Target: Phage XkdN-like protein, from Veillonella

Target sequence: MSISINELIAKREEINARKAQKLTIETSIGEVVAKKPTASIMAEALGLESNNDQYVVYNCIIEPNLKDKELQQAYECVEPMDIVDKVFDVGEVKAVSTVLIESVGAGKKLNHAIIGEAKK

Starting nanobody, numbered sequentially from its first residue: DVQLVESGGGLVQPGGSLRLSCAASGRTLSSYTTGWFRQAPGKAREFVVAISRRVKLSDAVSLEGRFTISRDNAKNTVYLQINSLRPEDTAVYYCASSTTTRIRSMSYPEEYEYWGQGTLVTVSS

This is the structural model for those sequences.
């Protein structure tokens, strides 16, 4: 049975709450707190020619604040996003990015039913 | 044969703290996903926080350090630390265990195969 419009309206708060969930990820620098990637972050990351994982990590981590200018200066960043490769181990950036992407169901296999399948 | 037993609920004052425990048998919690859910009177069961390996997933309402999940592998026990308690935190708190490895699935009650009996937390108004 498909979900009705009224059922979908009733689920509004639950759906919004799931989008606002946060992750705490244990990393080499300690626990970091991240938000789920937004559709905008995901679309921008997919459009980049390189540093896609760095983009996701940079824009989703909220604690520690990787956008802090004093921090970026201490690590001699040329561009703000450089901070990601400076503080995290090489393979770790990919691992953290993967966790973040998975949190929004990227790569989820959608199931479907083929009506009348039993005849074949 | 998997059993989860919650404890630590009770009556507390606003601003107080509680630590809930979820002791498990028949399953080693460190290898699986453990989640905390709560259900206030007359409301649907809602997700609070879950832990799977080195990743925790937290509901936005429970954020900012008020709800902290942890695991003691030696005791096969998962904890929920609740700080700065408010009257709206009054609910029955359930722990649950799941074999899912998908991060996005950790907040869905239907993904959890085993549930504890619940422990009541009452915050006086």
């Amino acid at each position: 049975m498909s979900i009705s419009i009224n059922e979908l309206i009733a689920k509004r708060e639950e759906i919004n709450a799931r989008k606002a969930q946060k992750l705490t990820i244990e990393t080499s620098i300690g626990e970091v707190v991240a938000k789920k990637p937004t559709a905008s972050i995901m679309a921008e990351a997919l459009g980049l020619e390189s540093n896609n994982d760095q983009y996701v990590v940079y824009n989703c981590i909220i604690e520690p604040n990787l956008k802090d200018k004093e921090l970026q200066q201490a690590y001699e960043c040329v561009e703000p996003m450089d901070i990601v490769d400076k503080v995290f181990d090489v393979g770790e950036v990919k691992a953290v990015s993967t966790v973040l992407i998975e949190s929004v169901g990227a790569g989820k296999k959608l199931n479907h039913a083929i009506i009348g399948e039993a005849k074949k | 044969d998997v059993q989860l037993v919650e404890s630590g609920g009770g009556l507390v004052q606003p601003g107080g703290s509680l630590r809930l425990s979820c002791a498990a048998s028949g399953r080693t919690l460190s290898s699986y996903t453990t989640g905390w859910f709560r259900q206030a009177p007359g409301k649907a069961r809602e997700f609070v926080v879950a832990i799977s390996r080195r990743v925790k997933l937290s509901d936005a309402v429970s954020l900012e350090g008020r709800f902290t999940i942890s695991r003691d592998n030696a005791k096969n026990t998962v904890y929920l630390q609740i700080n700065s308690l408010r009257p709206e935190d009054t609910a029955v708190y359930y722990c649950a265990s799941s074999t899912t490895t998908r991060i996005r699935s950790m907040s869905y009650p239907e993904e959890y195969e085993y549930w504890g009996q619940g422990t009541l937390v009452t915050v006086s108004s």

The structures and binding effects described here are all computed, not measured, and would need experiments to confirm them.

### Candidate 1: K56L and R104W

Both replacements are in the binder. Lys56, in CDR2, pairs backbone to backbone with target Thr24, rests against it, and forms a salt bridge with target Glu31. Arg104, in CDR3, touches target Ser103 and Gly105, its backbone hydrogen-bonds to Glu102, and its positive charge lies close to that of target Lys108.

K56L and R104W, when placed together in the starting design, are predicted to shift binding to the target unfavorably. The starting design remains the incumbent.

Leu56 keeps the Thr24 contacts but has no charge to offer Glu31, which probably contributes to the loss. Trp104 lies against Gly105 and Lys108, without the backbone bond to Glu102.

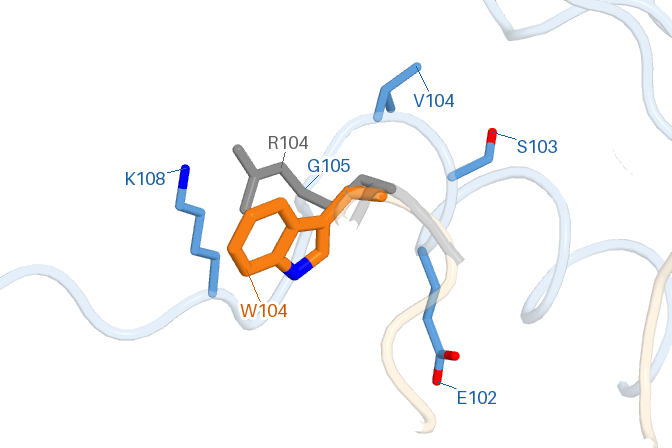
R104W in close-up, with the old side chain gray, the new one orange, and target residues Glu102, Ser103, Val104, Gly105 and Lys108 blue. The close-ups each come from a single predicted structure, whose polar contacts are dashed; the discussion ignores those that don't recur across predictions.

### Candidate 2: K56R and R104D

The same two binder positions change again, starting from the same Lys56, bridged to target Glu31, and the same Arg104, close to target Lys108.

According to the prediction, the K56R, R104D variant binds the target better than the incumbent. Both replacements are carried forward.

Arg56 reproduces every contact of Lys56, including the salt bridge. Asp104 still touches Ser103 and Gly105, and it replaces a like charge near Lys108 with an opposite one, a likely benefit. Nearby, binder Arg102 gains a salt bridge with target Glu102 and a hydrogen bond to the backbone of Ala106, while Val55 reaches Leu23. The pair is scored together, so neither replacement can be credited alone.

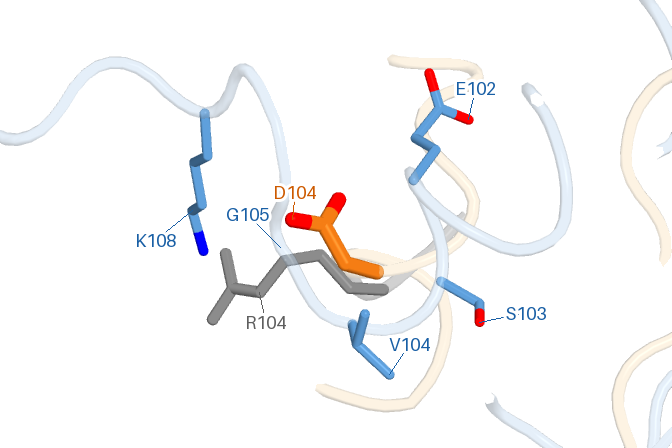
R104D in close-up, with target residues Glu102, Ser103, Val104, Gly105 and Lys108.

### Candidate 3: S107I and P109H

Both positions are in CDR3. Ser107 hydrogen-bonds to target Arg18 through its backbone, and also to Arg18 and Gln21. Pro109 only grazes Arg18.

Annotation for the binder: S107I with P109H is predicted to make it bind the target much worse. The incumbent stands.

Ile107 rests against Arg18 but forms none of the hydrogen bonds, and His109 finds no lasting contact. Binder Tyr108 also comes away from Arg18, and Ile103 loses its backbone bond to Glu102. A purely hydrophobic side chain probably suits this polar patch poorly.

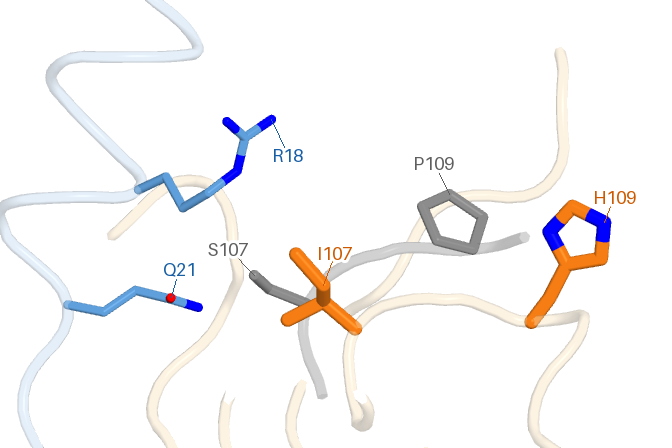
S107I and P109H in close-up, with target residues Arg18 and Gln21.

### Candidate 4: S58F and Y108G

Ser58, in CDR2, pairs backbone to backbone with target Lys22. Tyr108, in CDR3, lies against target Arg18.

For the S58F, Y108G variant, predicted binding to the target probably deteriorates, and by a large margin. Neither replacement is kept.

Phe58 holds the backbone pairing and adds contact with Thr24, but Gly108 has no side chain with which to cover Arg18, a probable part of the cost. Elsewhere, binder Arg56 leaves Thr24 while gaining a salt bridge with Glu26, Arg102 no longer rests against Glu102, and the backbone bond from Ile103 to Glu102 disappears.

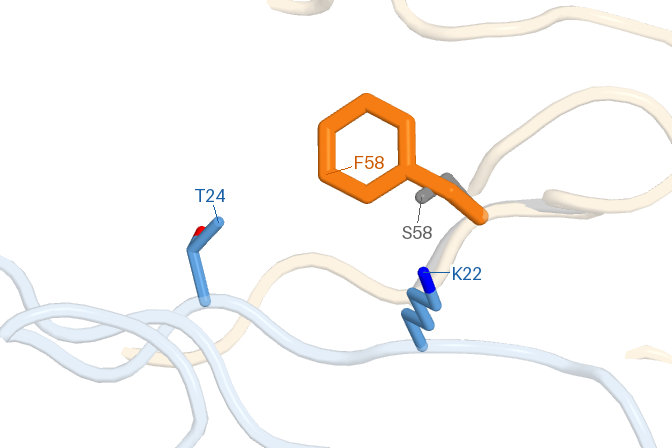
S58F in close-up, with target residues Lys22 and Thr24.

### Candidate 5: R53G and D59W

Arg53, in CDR2, has no steady contact with the target. Asp59, at the far end of the same loop, makes only marginal contact with target Ala17 and Gln21.

So, the R53G, D59W variant versus the incumbent: the variant is predicted to bind weaker. The incumbent is unchanged.

Gly53 remains without contact. Trp59 settles against Ala17, Arg18 and Gln21, so contact is gained here, while binder Val55 loses its touch on Leu23. These contacts do not clearly explain the result.

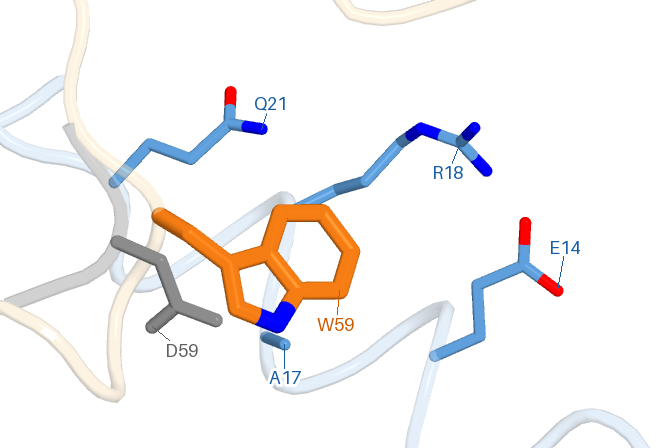
D59W in close-up, with target residues Glu14, Ala17, Arg18 and Gln21.

### Candidate 6: V55H and S107Y

In the incumbent, Val55 of CDR2 sits against target Leu23, Ile25 and Val99. Ser107 of CDR3 hydrogen-bonds to Arg18 and Gln21.

V55H and S107Y, when placed in the incumbent, are predicted to shift binding to the target strongly in the unfavorable direction. Both are dropped.

The model does not settle on a reliable arrangement of this complex, so its new contacts cannot be read. One plausible factor is that His55 is more polar than valine beside a hydrophobic group of target residues.

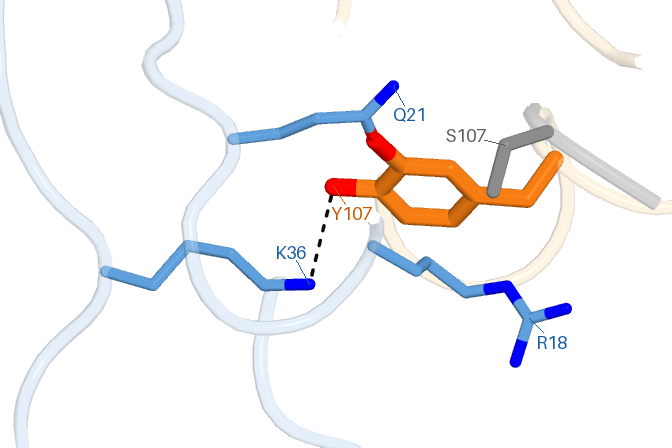
S107Y in close-up, with target residues Arg18, Gln21 and Lys36.

### Candidate 7: L57F and D104L

Leu57, in CDR2, rests against target Gln21 and Leu23. Asp104, in CDR3, touches Ser103 and Gly105.

According to the prediction, the L57F, D104L variant binds the target far worse than the incumbent, which stays in place.

Again the predicted placement is too uncertain to interpret contact by contact. Leu104 gives up the negative charge near target Lys108, which may matter, but the effect of Phe57 cannot be separated from it.

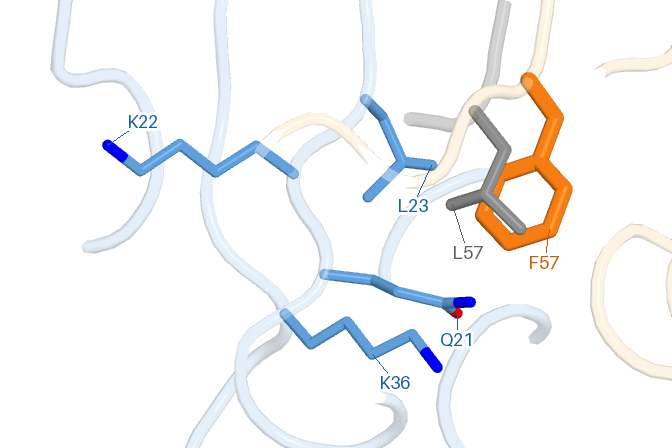
L57F in close-up, with target residues Gln21, Lys22, Leu23 and Lys36.

### Candidate 8: R56Y and S58D

Arg56 pairs with the backbone of target Thr24, lies against that residue and bridges to Glu31. Ser58 pairs with the backbone of Lys22.

Annotation for the binder: R56Y with S58D is predicted to make it bind the target much worse. The incumbent keeps Arg56 and Ser58.

No trustworthy pose emerges for the variant. Tyr56 lacks the positive charge that answers Glu31, a likely weakness; the contribution of Asp58 is unclear.

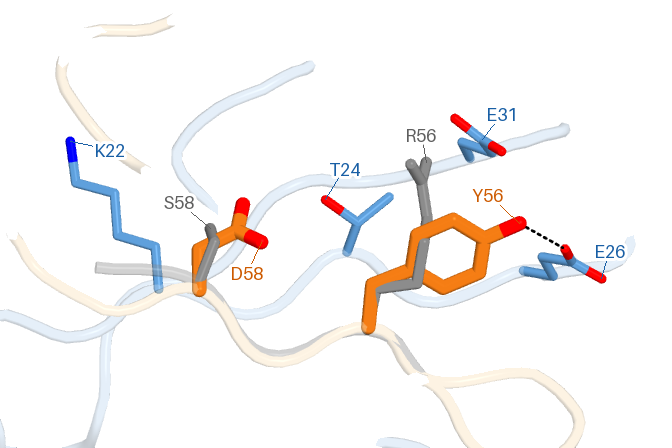
R56Y and S58D in close-up, with target residues Lys22, Thr24, Glu26 and Glu31.

### Candidate 9: L57Q and S58W

Two neighbors in CDR2 change: Leu57, in contact with target Gln21 and Leu23, and Ser58, paired through its backbone with Lys22.

For the L57Q, S58W variant, binding to the target probably deteriorates sharply, as far as the prediction can tell. Neither replacement is adopted.

The modelled complex is once more too poorly defined to assign contacts. Gln57 is polar where leucine offers a hydrophobic surface to Leu23, which may be part of the cost.

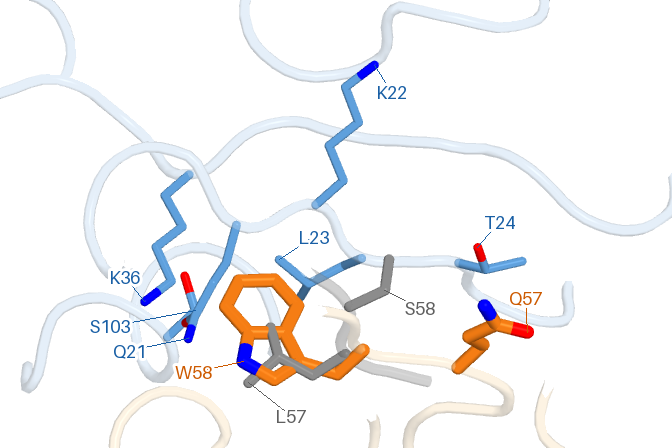
S58W and L57Q in close-up, laid onto the earlier design's pose, with target residues Gln21, Lys22, Leu23, Thr24, Lys36 and Ser103.

### Candidate 10: R56K and T100N

Arg56 holds target Thr24 and the salt bridge to Glu31. Thr100, in CDR3, has no steady contact with the target. R56K returns position 56 to the residue of the starting design.

So, the R56K, T100N variant versus the incumbent: the variant is predicted to bind tighter. It becomes the incumbent, with Lys56, Asn100 and Asp104.

Lys56 makes the same contacts as Arg56, and Asn100, like threonine, touches nothing steadily. The contacts therefore do not explain the gain, nor show which replacement brings it.

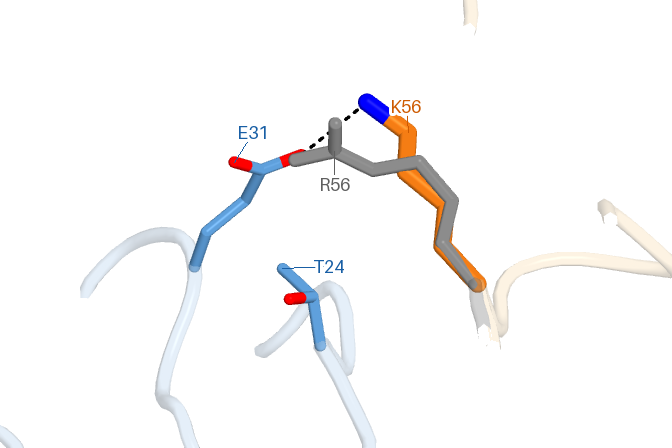
R56K in close-up, with target residues Thr24 and Glu31.

### Candidate 11: R54E and R102K

Arg54, in CDR2, pairs backbone to backbone with target Glu26 and lies against it. Arg102, in CDR3, contacts Glu102 and Lys108, forms a salt bridge with Glu102, and hydrogen-bonds to the backbone of Ala106.

R54E and R102K, when placed in the incumbent, are predicted to shift binding to the target very unfavorably. The incumbent is retained.

Glu54 keeps only the backbone pairing, and its negative charge probably sits badly beside Glu26. Lys102 has the same charge as arginine yet loses all its steady contacts. Ile103 gains contact with Val99 but loses its backbone bond to Glu102.

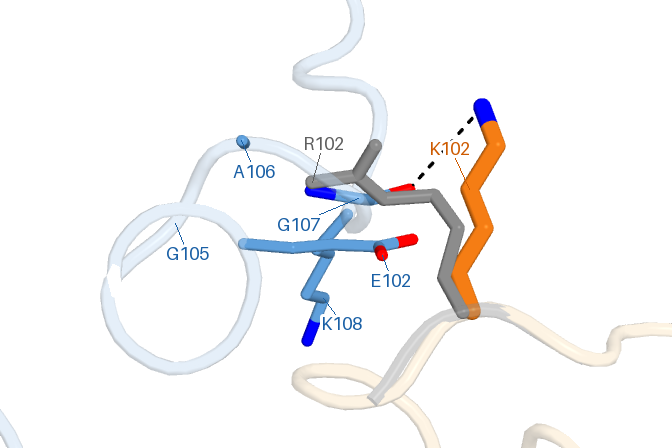
R102K in close-up, with target residues Glu102, Gly105, Ala106, Gly107 and Lys108.

### Candidate 12: R54H and K56W

Arg54 pairs with and rests against target Glu26; Lys56 does the same with Thr24 and also bridges to Glu31.

According to the prediction, the R54H, K56W variant binds the target far worse than the incumbent. Both replacements are set aside.

His54 keeps the old contacts and adds a hydrogen bond to Glu26. Trp56 keeps the Thr24 pairing and spreads over Thr24, Glu26 and Glu31, but without the salt bridge. Broad aromatic contact probably does not make up for the missing positive charge.

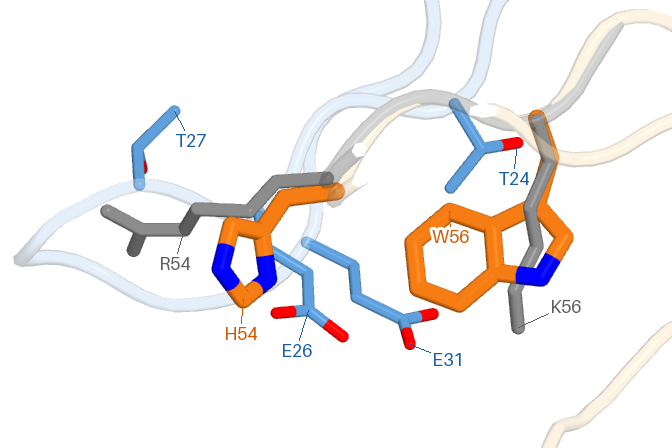
K56W and R54H in close-up, with target residues Thr24, Glu26, Thr27 and Glu31.

### Candidate 13: R54T and D104L

Arg54 lies against target Glu26 as well as pairing with its backbone, and Asp104 touches Ser103 and Gly105.

Annotation for the binder: R54T with D104L is predicted to make it bind the target much worse. The incumbent stays as it is.

Thr54 keeps only the backbone pairing. Leu104 shifts to Gly105 and Lys108, and Arg102 loses its salt bridge and other contact with Glu102, along with its bond to Ala106. Ile103 gains Val99. Losing charge at both positions, near Glu26 and Lys108, is a likely cause.

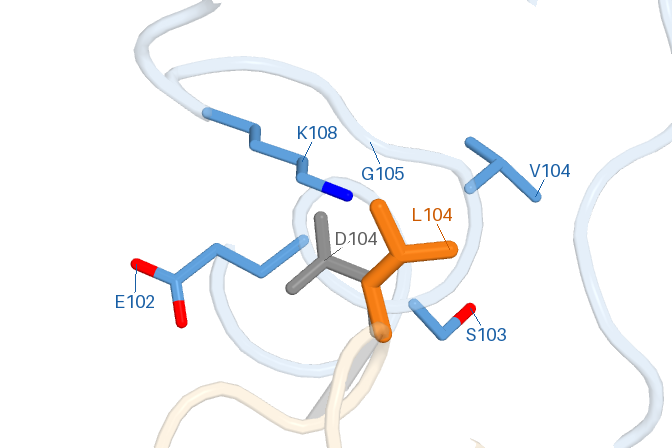
D104L in close-up, with target residues Glu102, Ser103, Val104, Gly105 and Lys108.

### Candidate 14: V55F and S58W

Val55 sits against target Leu23 and Val99; Ser58 pairs with the backbone of Lys22.

For the V55F, S58W variant, predicted binding to the target probably deteriorates, again by a wide margin. Val55 and Ser58 remain.

Phe55 touches Ile25 and Val99 but not Leu23. Trp58 keeps its pairing and covers Lys22 and Thr24. Meanwhile Arg54 no longer rests against Glu26, Arg102 loses its salt bridge, and Ile103 its backbone bond, both to Glu102. The added bulk may disturb these neighbors.

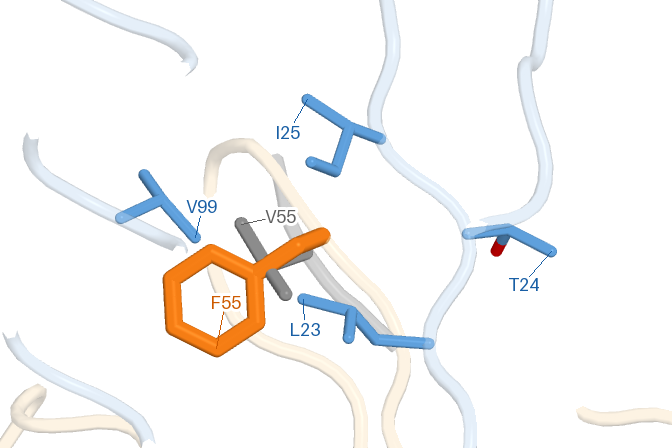
V55F in close-up, with target residues Leu23, Thr24, Ile25 and Val99.

### Candidate 15: R54H and Y108Q

Arg54 contacts target Glu26, and Tyr108 lies against Arg18.

So, the R54H, Y108Q variant versus the incumbent: the variant is predicted to bind weaker. The incumbent holds.

His54 again keeps its contacts and adds a hydrogen bond to Glu26. Gln108 makes no steady contact, and Ser107 loses its hydrogen bonds to Arg18. Losing the aromatic ring over Arg18 is a plausible reason.

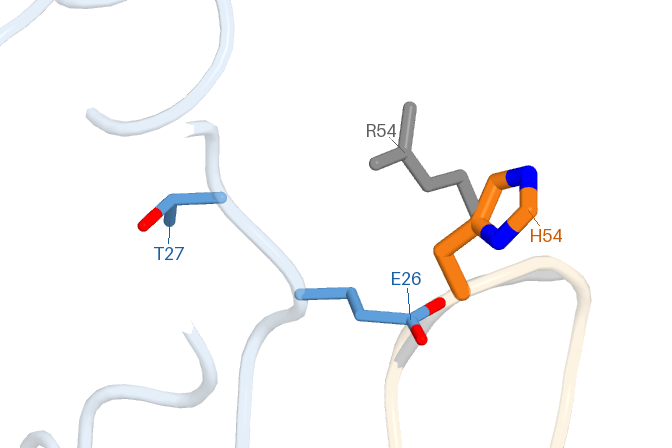
R54H in close-up, with target residues Glu26 and Thr27.

### Candidate 16: V55S and E110Y

Val55 rests against target Leu23 and Val99. Glu110, in CDR3, has no steady contact.

V55S and E110Y, when placed in the incumbent, are predicted to shift binding to the target heavily in the unfavorable direction. Neither is carried forward.

Ser55 barely brushes Thr24 and Val99, and Tyr110 stays out of contact. Tyr108 gains a hydrogen bond to Arg18, but Arg54 leaves Glu26, and the backbone bonds of Ile103 to Glu102 and Ser107 to Arg18 are lost. Serine is probably too small and polar to replace valine here.

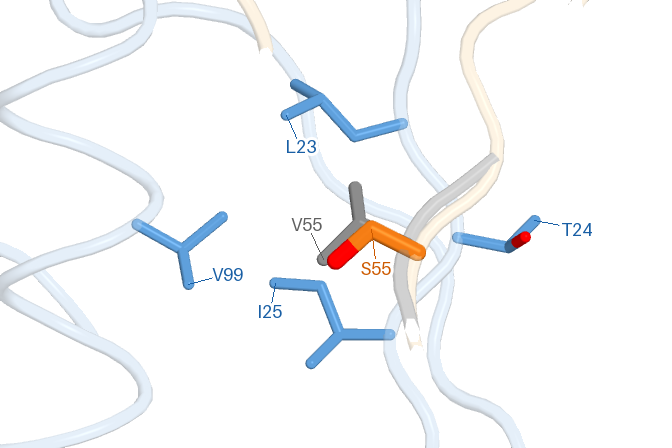
V55S in close-up, with target residues Leu23, Thr24, Ile25 and Val99.

### The best design and what the target favors

The overall best is the variant from candidate 10, which differs from the starting design by T100N and R104D and is predicted to bind better than it.

Final nanobody: DVQLVESGGGLVQPGGSLRLSCAASGRTLSSYTTGWFRQAPGKAREFVVAISRRVKLSDAVSLEGRFTISRDNAKNTVYLQINSLRPEDTAVYYCASSTNTRIDSMSYPEEYEYWGQGTLVTVSS

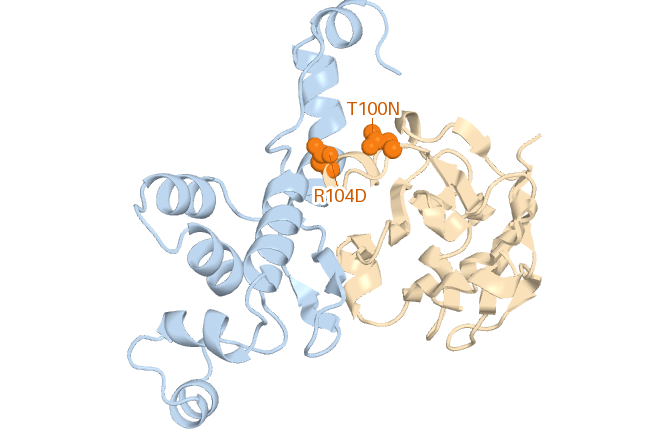
The whole final complex, with the target pale blue, the binder pale orange, and the side chains that differ from the start shown as orange spheres.

Every candidate changes two positions, so these lessons are what the predictions favor, not isolated effects. In CDR2, position 56 favors a positive charge facing target Glu31: lysine and arginine both serve, while leucine, tyrosine and tryptophan appear only in losing pairs. Arginine is favored at 54 beside Glu26, over glutamate, threonine and histidine, though histidine's contacts look sound. Position 55 favors valine against Leu23 and Val99; histidine, phenylalanine and serine all accompany large losses. Leucine at 57 and small serine at 58 are also best left alone.

In CDR3, the predictions favor arginine at 102, where lysine loses the contacts with Glu102 and Ala106, and aspartate at 104, near Lys108, rather than arginine, tryptophan or leucine. Serine at 107 and tyrosine at 108 together hold Arg18, and replacements at either accompany losses. The things to avoid are lost charge pairing with Glu31, negative charge beside Glu26, and bulk added for contact alone: tryptophan at 56, 58 or 59 never accompanies a predicted gain.